# Mutating a minibinder against RimI

The target was the ribosomal protein S18 acetylase RimI from Pseudomonadota.

Target sequence: MRIDKNIEQPEILPLTAGDTDAISALAETIWRHHYVHIISSEQIEYMLQQRYQPELIKKQLLNPAIWWRKLILNEAIIGFSFCMLTNKPGELKIDKLYIHHDHHRKGYGAMLVRNAIQIIRENNLQSLILTVNKDNRTAISAYQHYGFEITGDSIVDIGNGFVMNDYLMTWKN

Starting binder sequence: QEIDVEETLQELIEYLQAGDFDKAKEVFEKMSKSSEKDREEFRKKLVKLMQKNDNFYLFFQKLFH

The predicted pose of the binder on its target:
């Protein structure tokens, strides 16, 4: 038997402590690209410091209420997700879902969402929520296709005159 | 490393009830060194407890923040 070429087959794996620097670096790349015209550089760096420090991620990996996942293509981490239990029993939130911009529109977002649904099923949870900017019509349509419904609004003042104006979307098990 | 998941879970519950957060953290460090099978079983039992007891969920937020 012979393999004449690499076949691209991404996979989703649990994040490990050895991955934390790579995730932090990937998040910096993604955020600096995506948010450059939405919020200030200072705000981007503040958010990266608050959410993606390797030491913070290492602590989160010990937390049984948190599921970090990496998306791997050709041995490189090209995306990740972060799911966490909320203060509502049986509810899981996708709090982070990011894919490097060179890998958008290839169905990889759906793969990460399906992985979150698998977490729901494996743990006998009842619902999955996320927030998405109201202006992001493409993402809203994709989530509706995955079975999410708009169930509320989420308006968060992130400082310096910036407001995240999102829908709350819910998928029920 | 082999562990008794039920005994370890009971230890954690007792430390939490006594408010001994340092000892509770030590349980999670012990779990980090155990087999993947034991860690998964432990996590599933904890998630089930968190669904039954709101105070338990709030504890985990405090412990890891």
């Amino acid at each position: 038997m012979r393999i004449d070429k690499n076949i691209e087959q991404p996979e989703i794996l649990p994040l490990t402590a050895g991955d934390t620097d790579a995730i932090s670096a990937l998040a910096e790349t993604i955020w600096r690209h995506h948010y450059v015209h939405i919020i200030s550089s200072e705000q981007i760096e503040y958010m990266l410091q608050q959410r993606y420090q390797p030491e913070l991620i290492k602590k989160q990996l010990l937390n049984p209420a948190i599921w970090w996942r990496k998306l791997i293509l050709n041995e490189a981490i090209i995306g990740f997700s972060f799911c966490m239990l909320t203060n509502k029993p049986g509810e899981l939130k996708i709090d982070k879902l990011y894919i490097h911009h060179d890998h958008h529109r290839k169905g990889y977002g759906a793969m990460l969402v399906r992985n979150a649904i698998q977490i729901i099923r494996e743990n006998n949870l009842q619902s999955l929520i996320l927030t998405v900017n109201k202006d992001n019509r493409t993402a809203i349509s994709a989530y509706q296709h995955y079975g999410f419904e708009i169930t509320g609004d989420s308006i968060v003042d992130i400082g310096n005159g910036f407001v995240m104006n999102d829908y709350l979307m819910t998928w029920k098990n | 490393q082999e562990i008794d998941v039920e005994e370890t879970l009971q230890e954690l519950i007792e430390y939490l009830q006594a408010g001994d957060f340092d000892k509770a953290k030590e349980v999670f460090e012990k779990m980090s060194k155990s087999s993947e099978k034991d860690r998964e079983e432990f996590r599933k039992k904890l998630v089930k407890l968190m669904q039954k007891n709101d105070n338990f969920y709030l504890f985990f937020q405090k412990l890891f923040h």

Every structure, and every judgment of whether a mutation helped binding, was computed rather than measured.

## Step 1: R43V

The bottom line on R43V was poorer predicted binding. Arg43, in the binder's third helix, had hydrogen-bonded to the backbone of target Pro64 and Ile66 while resting against Pro64 and Trp67. Valine's short side chain cannot donate hydrogen bonds, which may be why the variant could not be placed reliably on RimI.

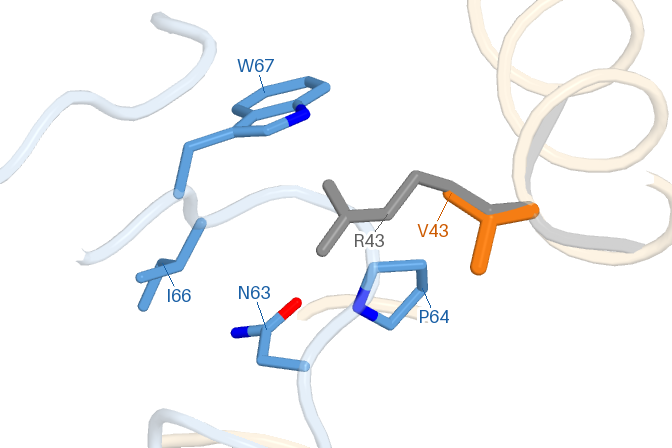
R43V is overlaid on the earlier pose near target Pro64, Ile66 and Trp67, with the old side chain gray, the new one orange and target residues blue. These views use one predicted model apiece and draw its polar contacts as dashes; a bond that most other predictions lack is treated as absent in the text.

## Step 2: F28L

The verdict on F28L was a predicted gain. In the binder's second helix, Phe28 had leaned on target Pro64, whereas the smaller leucine only grazed target Leu62 and Pro64. Binder Phe64 also lost touch with that proline, so the contacts did not explain the benefit. This variant became the working design.

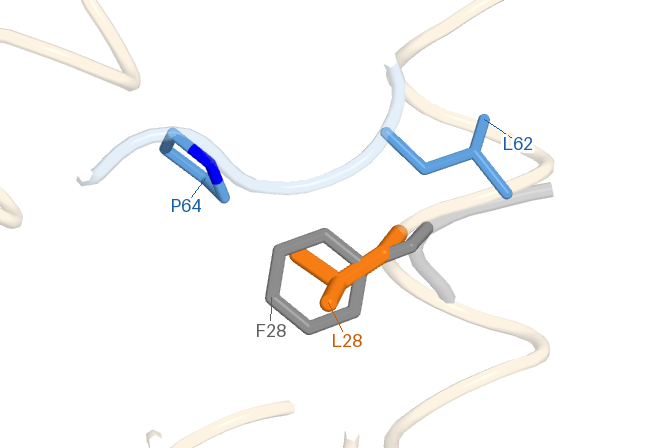
F28L is shown beside target Leu62 and Pro64.

## Step 3: L46W/M50F/L63Q

With L46W/M50F/L63Q, modelled engagement of the target waned. In helix 3, binder Leu46 had touched target Pro64, and binder Met50 target Ala65; the binder's loop residue Leu63 had no regular partner. The two aromatic rings may have crowded the interface, but no dependable complex emerged to show it. All three mutations were dropped.

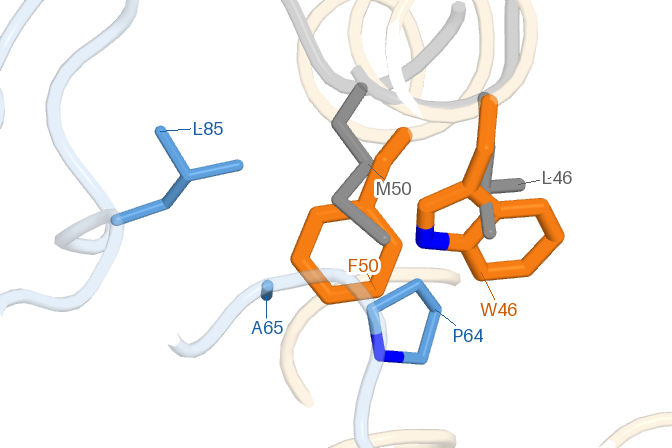
M50F and L46W appear with target Pro64, Ala65 and Leu85.

## Step 4: L28V/R43I/D54Y

L28V/R43I/D54Y came down to far poorer predicted binding, with no trustworthy placement, and was discarded. Binder Leu28 had made only glancing contacts, and Asp54, in helix 4, had just brushed target Pro89. Isoleucine, like valine, cannot supply the hydrogen bonds of binder Arg43, making R43I a plausible contributor, though its share was not isolated.

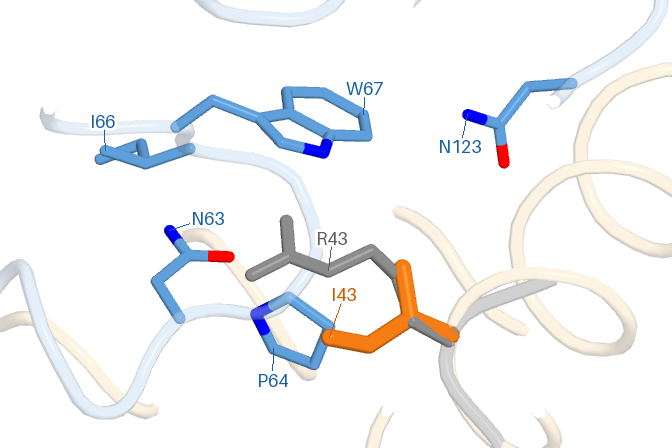
R43I is overlaid on the earlier pose near target Pro64, Ile66 and Trp67.

## Step 5: F60G

For F60G, the computed verdict was a large loss. Phe60, in the binder's fourth helix, had lain against target Pro64; with glycine, the binder's position became uncertain. Glycine removes the nonpolar ring and also tends to destabilize helices, and either effect could have mattered. Phe60 stayed.

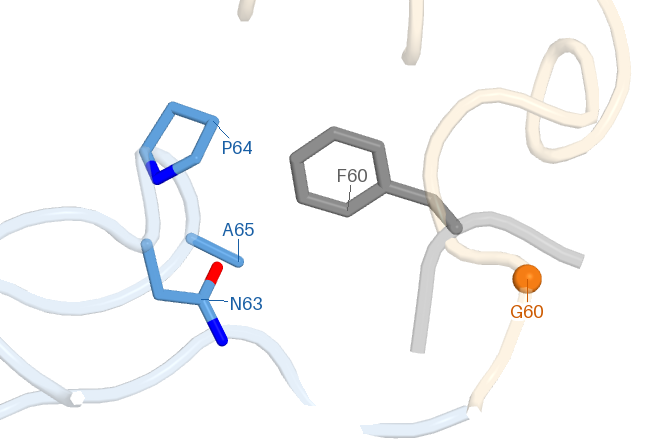
F60G is shown with target Asn63, Pro64 and Ala65.

## Step 6: R43Q

Predicted engagement by the R43Q variant intensified greatly. Glutamine preserved arginine's hydrogen bonds to the backbone of target Pro64 and Ile66, along with its packing against Pro64 and Trp67. Binder Met50 gained contact with target Pro64, while binder Tyr57 lost its bond to the backbone of target Leu85. Perhaps a shorter, neutral donor reached the same backbone without the cost of partly burying a charge. R43Q joined the working design.

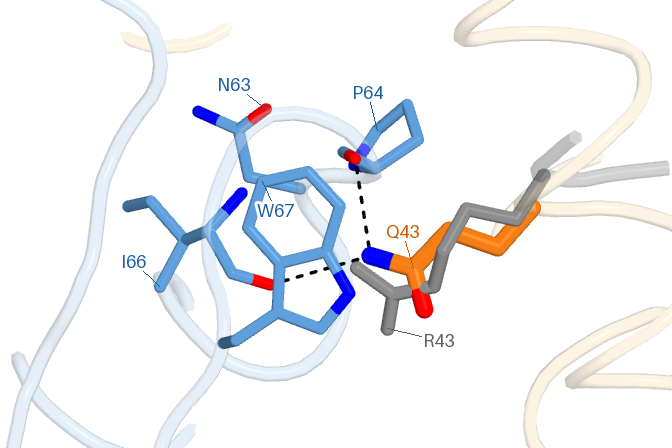
R43Q appears with target Asn63, Pro64, Ile66 and Trp67.

## Step 7: Q43I/L46V/Y57F

The upshot of Q43I/L46V/Y57F was much poorer predicted binding. The mutations removed binder Gln43's amide, shortened a side chain touching target Pro64, and took the hydroxyl from a ring lying against target Thr86 and Asn87. No credible complex resulted, and the set was rejected. Losing the amide's hydrogen bonds was a likely factor, but the three effects could not be separated.

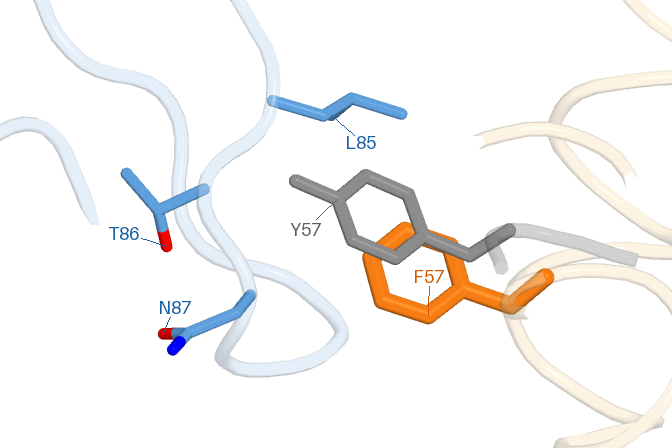
Y57F is shown beside target Leu85, Thr86 and Asn87.

## Step 8: H65Q

H65Q was judged a loss in predicted binding. At the binder's C-terminal tip, neither histidine nor glutamine touched the target consistently. Binder Met50 lost contact with target Pro64, but nothing at the mutated site explained the decline. The working design was unchanged.

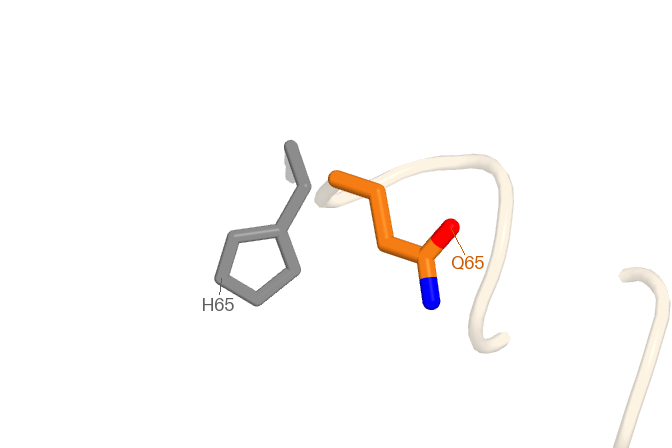
H65Q is shown with no target residue close enough to draw.

## Step 9: L58Q

Computed engagement weakened with L58Q. Position 58, in binder helix 4, had no lasting target contact before or after, yet binder Met50 came away from target Pro64 and Leu85. Swapping leucine for a polar residue may have altered how the helices sat together. Leucine was retained at this step.

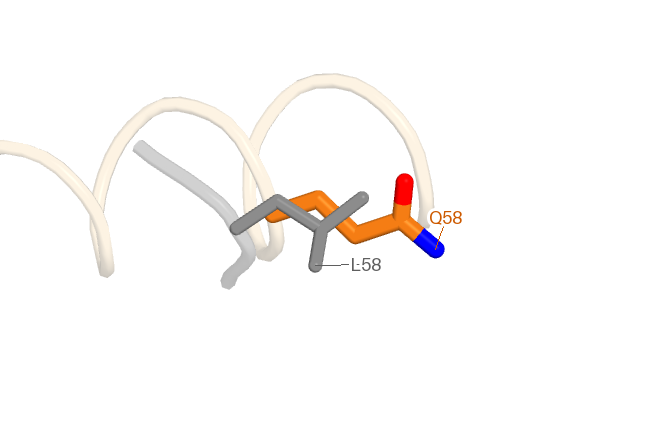
L58Q appears without any target residue near enough to include.

## Step 10: Q43F

The bottom line on Q43F was far poorer modelled binding, and it was set aside. The variant had no reliable position on the target. Phenylalanine's bulky ring cannot replace glutamine's bonds to the backbone of target Pro64 and Ile66, suggesting that nonpolar surface alone was not enough here.

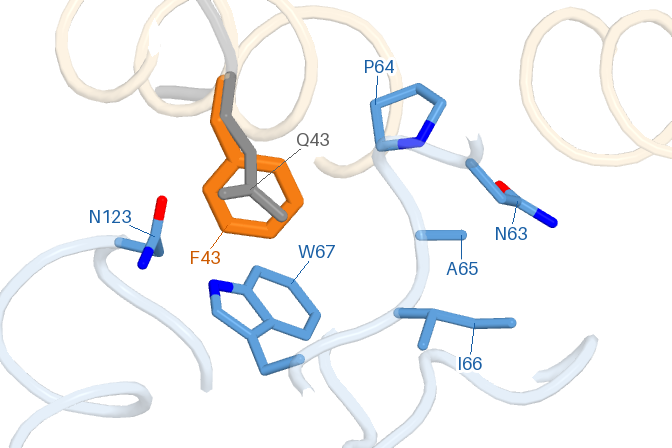
Q43F is overlaid on the earlier pose near target Pro64, Ile66 and Trp67.

## Step 11: Y57R/L58Q/H65Q

The verdict on Y57R/L58Q/H65Q was a computed gain. Binder Tyr57, in helix 4, had rested on target Thr86 and Asn87; arginine instead hydrogen-bonded to the Asn87 backbone and lay against Pro89 in the same target loop. Neither new glutamine made a steady contact. Elsewhere, binder Gln61 bonded to the backbone of target Leu85, while target Asn63 gained a hydrogen bond with binder Phe60's backbone and packing from binder Leu63.

All three mutations entered the working design. Since L58Q and H65Q had each hurt alone, Y57R probably drove the gain, although it was never tried alone and the mutations may have cooperated.

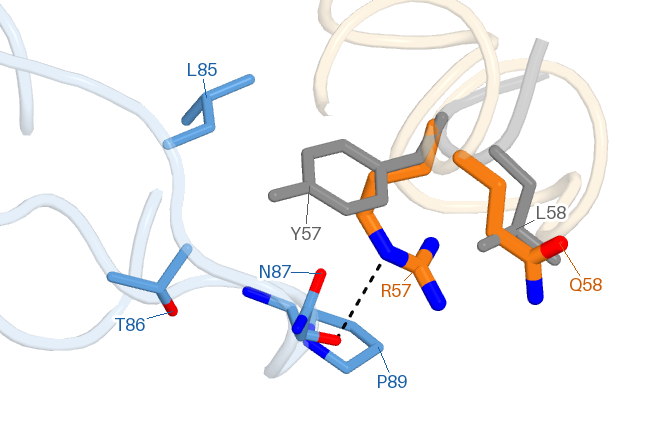
Y57R and L58Q appear with target Leu85, Thr86, Asn87 and Pro89.

## Step 12: F64T

Predicted engagement persisted about unchanged with F64T. In the binder's tail, Phe64 had packed against target Lys59 and Leu62, whereas threonine only skimmed target Asn63 and Ile66. The aromatic contact therefore seemed dispensable, but without a clear gain the working design kept Phe64.

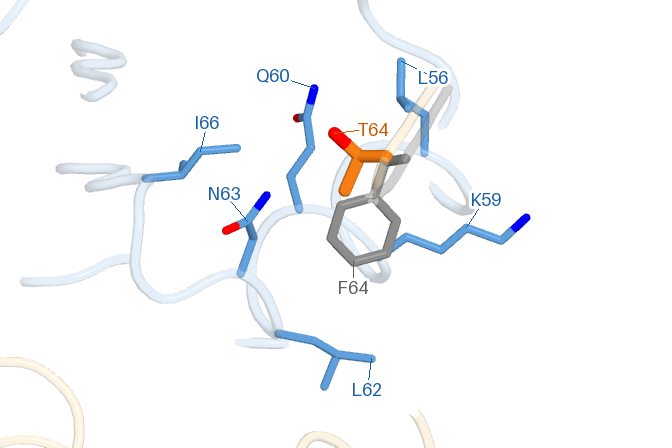
F64T is shown near target Lys59, Leu62, Asn63 and Ile66.

## Step 13: Q61E

Q61E amounted to poorer predicted binding and was not kept. Binder Gln61, in helix 4, had bonded to the backbone of target Leu85, but glutamate found no stable partner, perhaps because its charge favored water over this surface. Binder Arg57 also traded its contacts with target Asn87 and Pro89 for a bond to the Thr86 backbone, and binder Met50 left target Pro64.

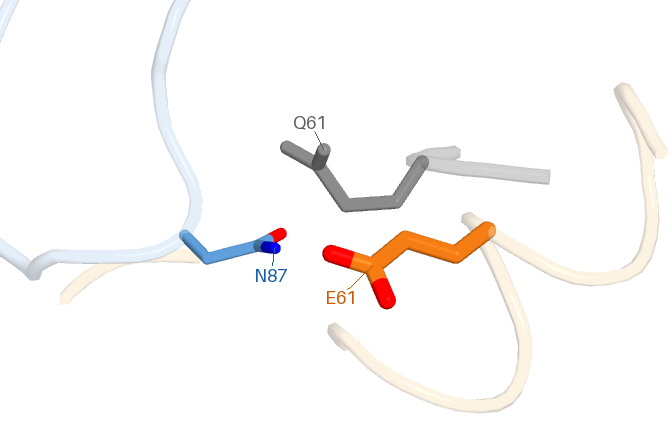
Q61E appears near target Asn87, with the old binder overlaid on the new pose.

## Step 14: Q51D

For Q51D, the verdict was a large predicted loss. In binder helix 3, aspartate kept glutamine's hydrogen bond to the backbone of target Gly90 but no longer packed against target Leu125. Binder Met50, Phe60 and Gln61 lost their links to target Pro64, Asn63 and Leu85, respectively. New bonds from binder Gln43 to target Trp67 and binder Gln61 to target Asn87 evidently did not compensate. The shorter, charged side chain may have shifted the wider interface, and Gln51 stayed.

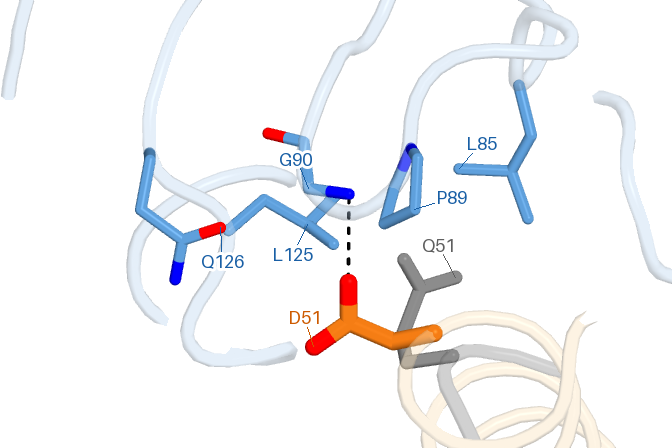
Q51D is shown with target Leu85, Gly90 and Leu125.

## Step 15: L28F/E29P/Q61R

Modelled engagement by L28F/E29P/Q61R waned. Binder Phe28 touched target Pro64 as leucine had, and binder Arg61 kept the bond to target Leu85's backbone while adding packing against Thr86 and Asn87. Binder Pro29 lost glutamate's faint contact with target Leu62. Proline may have distorted helix 2, and L28F reversed an earlier gain, but no single cause was established. None was carried forward.

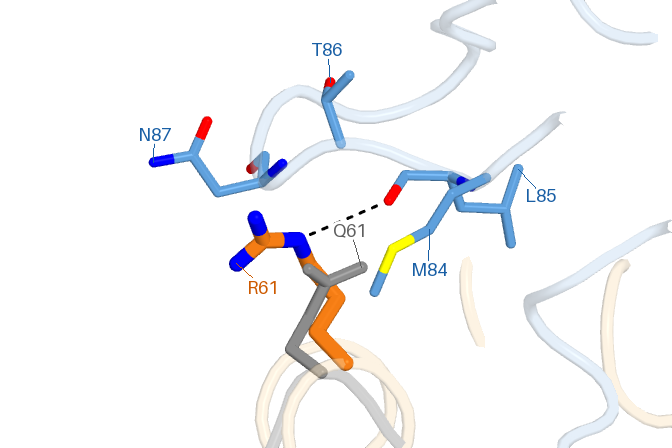
Q61R appears beside target Leu85, Thr86 and Asn87.

## Step 16: Q43W

The upshot of Q43W was far poorer computed binding, with no convincing arrangement on the target. Tryptophan can donate a hydrogen bond, but its large, rigid ring probably could not reproduce glutamine's approach to the backbone of target Pro64 and Ile66. Gln43 remained in the working design.

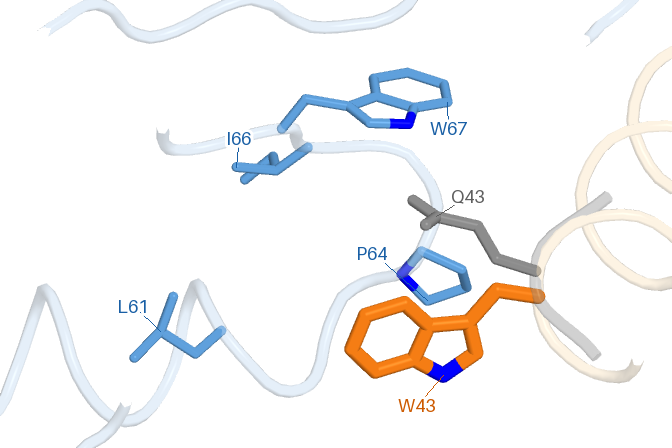
Q43W is shown with target Pro64, Ile66 and Trp67.

## Step 17: Q61L

Q61L was judged a gain in predicted binding and was adopted. Leucine gave up glutamine's bond to the backbone of target Leu85 and instead nestled against Leu85, Thr86 and Asn87. Binder Gln58 also gained a hydrogen bond to target Asn87. Close, uncharged packing apparently served this position better than the original hydrogen bond, whereas glutamate had supplied neither.

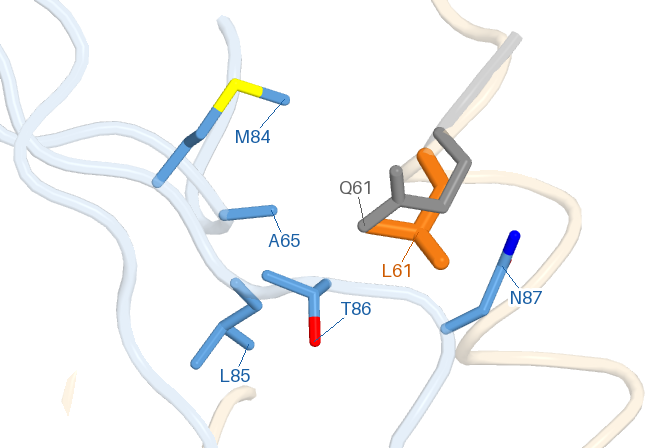
Q61L appears beside target Leu85, Thr86 and Asn87.

## The final design

The best design carried F28L/R43Q/Y57R/L58Q/Q61L/H65Q. It was predicted to bind far better than the starting binder, through a confidently modelled interface.

Final binder sequence: QEIDVEETLQELIEYLQAGDFDKAKEVLEKMSKSSEKDREEFQKKLVKLMQKNDNFRQFFLKLFQ

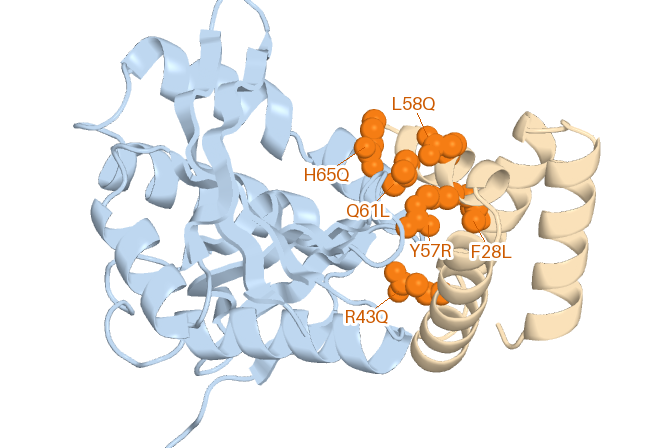
The final complex shows the target in pale blue and the binder in pale orange, with side chains that differ from the start as orange spheres.

## What RimI wants from a binder

Most clearly, the predictions favored a slender, neutral hydrogen-bond donor at binder position 43, where glutamine met target Trp67 and the backbone of Pro64 and Ile66. They also favored a nonpolar cradle for target Pro64, formed by binder Leu28, Leu46, Met50 and Phe60. Binder Val47 added packing against target Trp67, Leu85 and Asn123.

A second patch ran from target Leu85 to Gly90. There the preferred binder residues were Leu61 against the start of the stretch, Gln58 bonding to target Asn87, Arg57 beside target Pro89, and Gln51 spanning target Gly90 and Leu125. Binder position 64 was more forgiving.

The predictions argued against branched nonpolar or aromatic residues at binder position 43, glycine at 60, aspartate at 51 and glutamate at 61. Aromatic residues at 46 and 50 and proline at 29 also looked best avoided, though they were tried only alongside other mutations.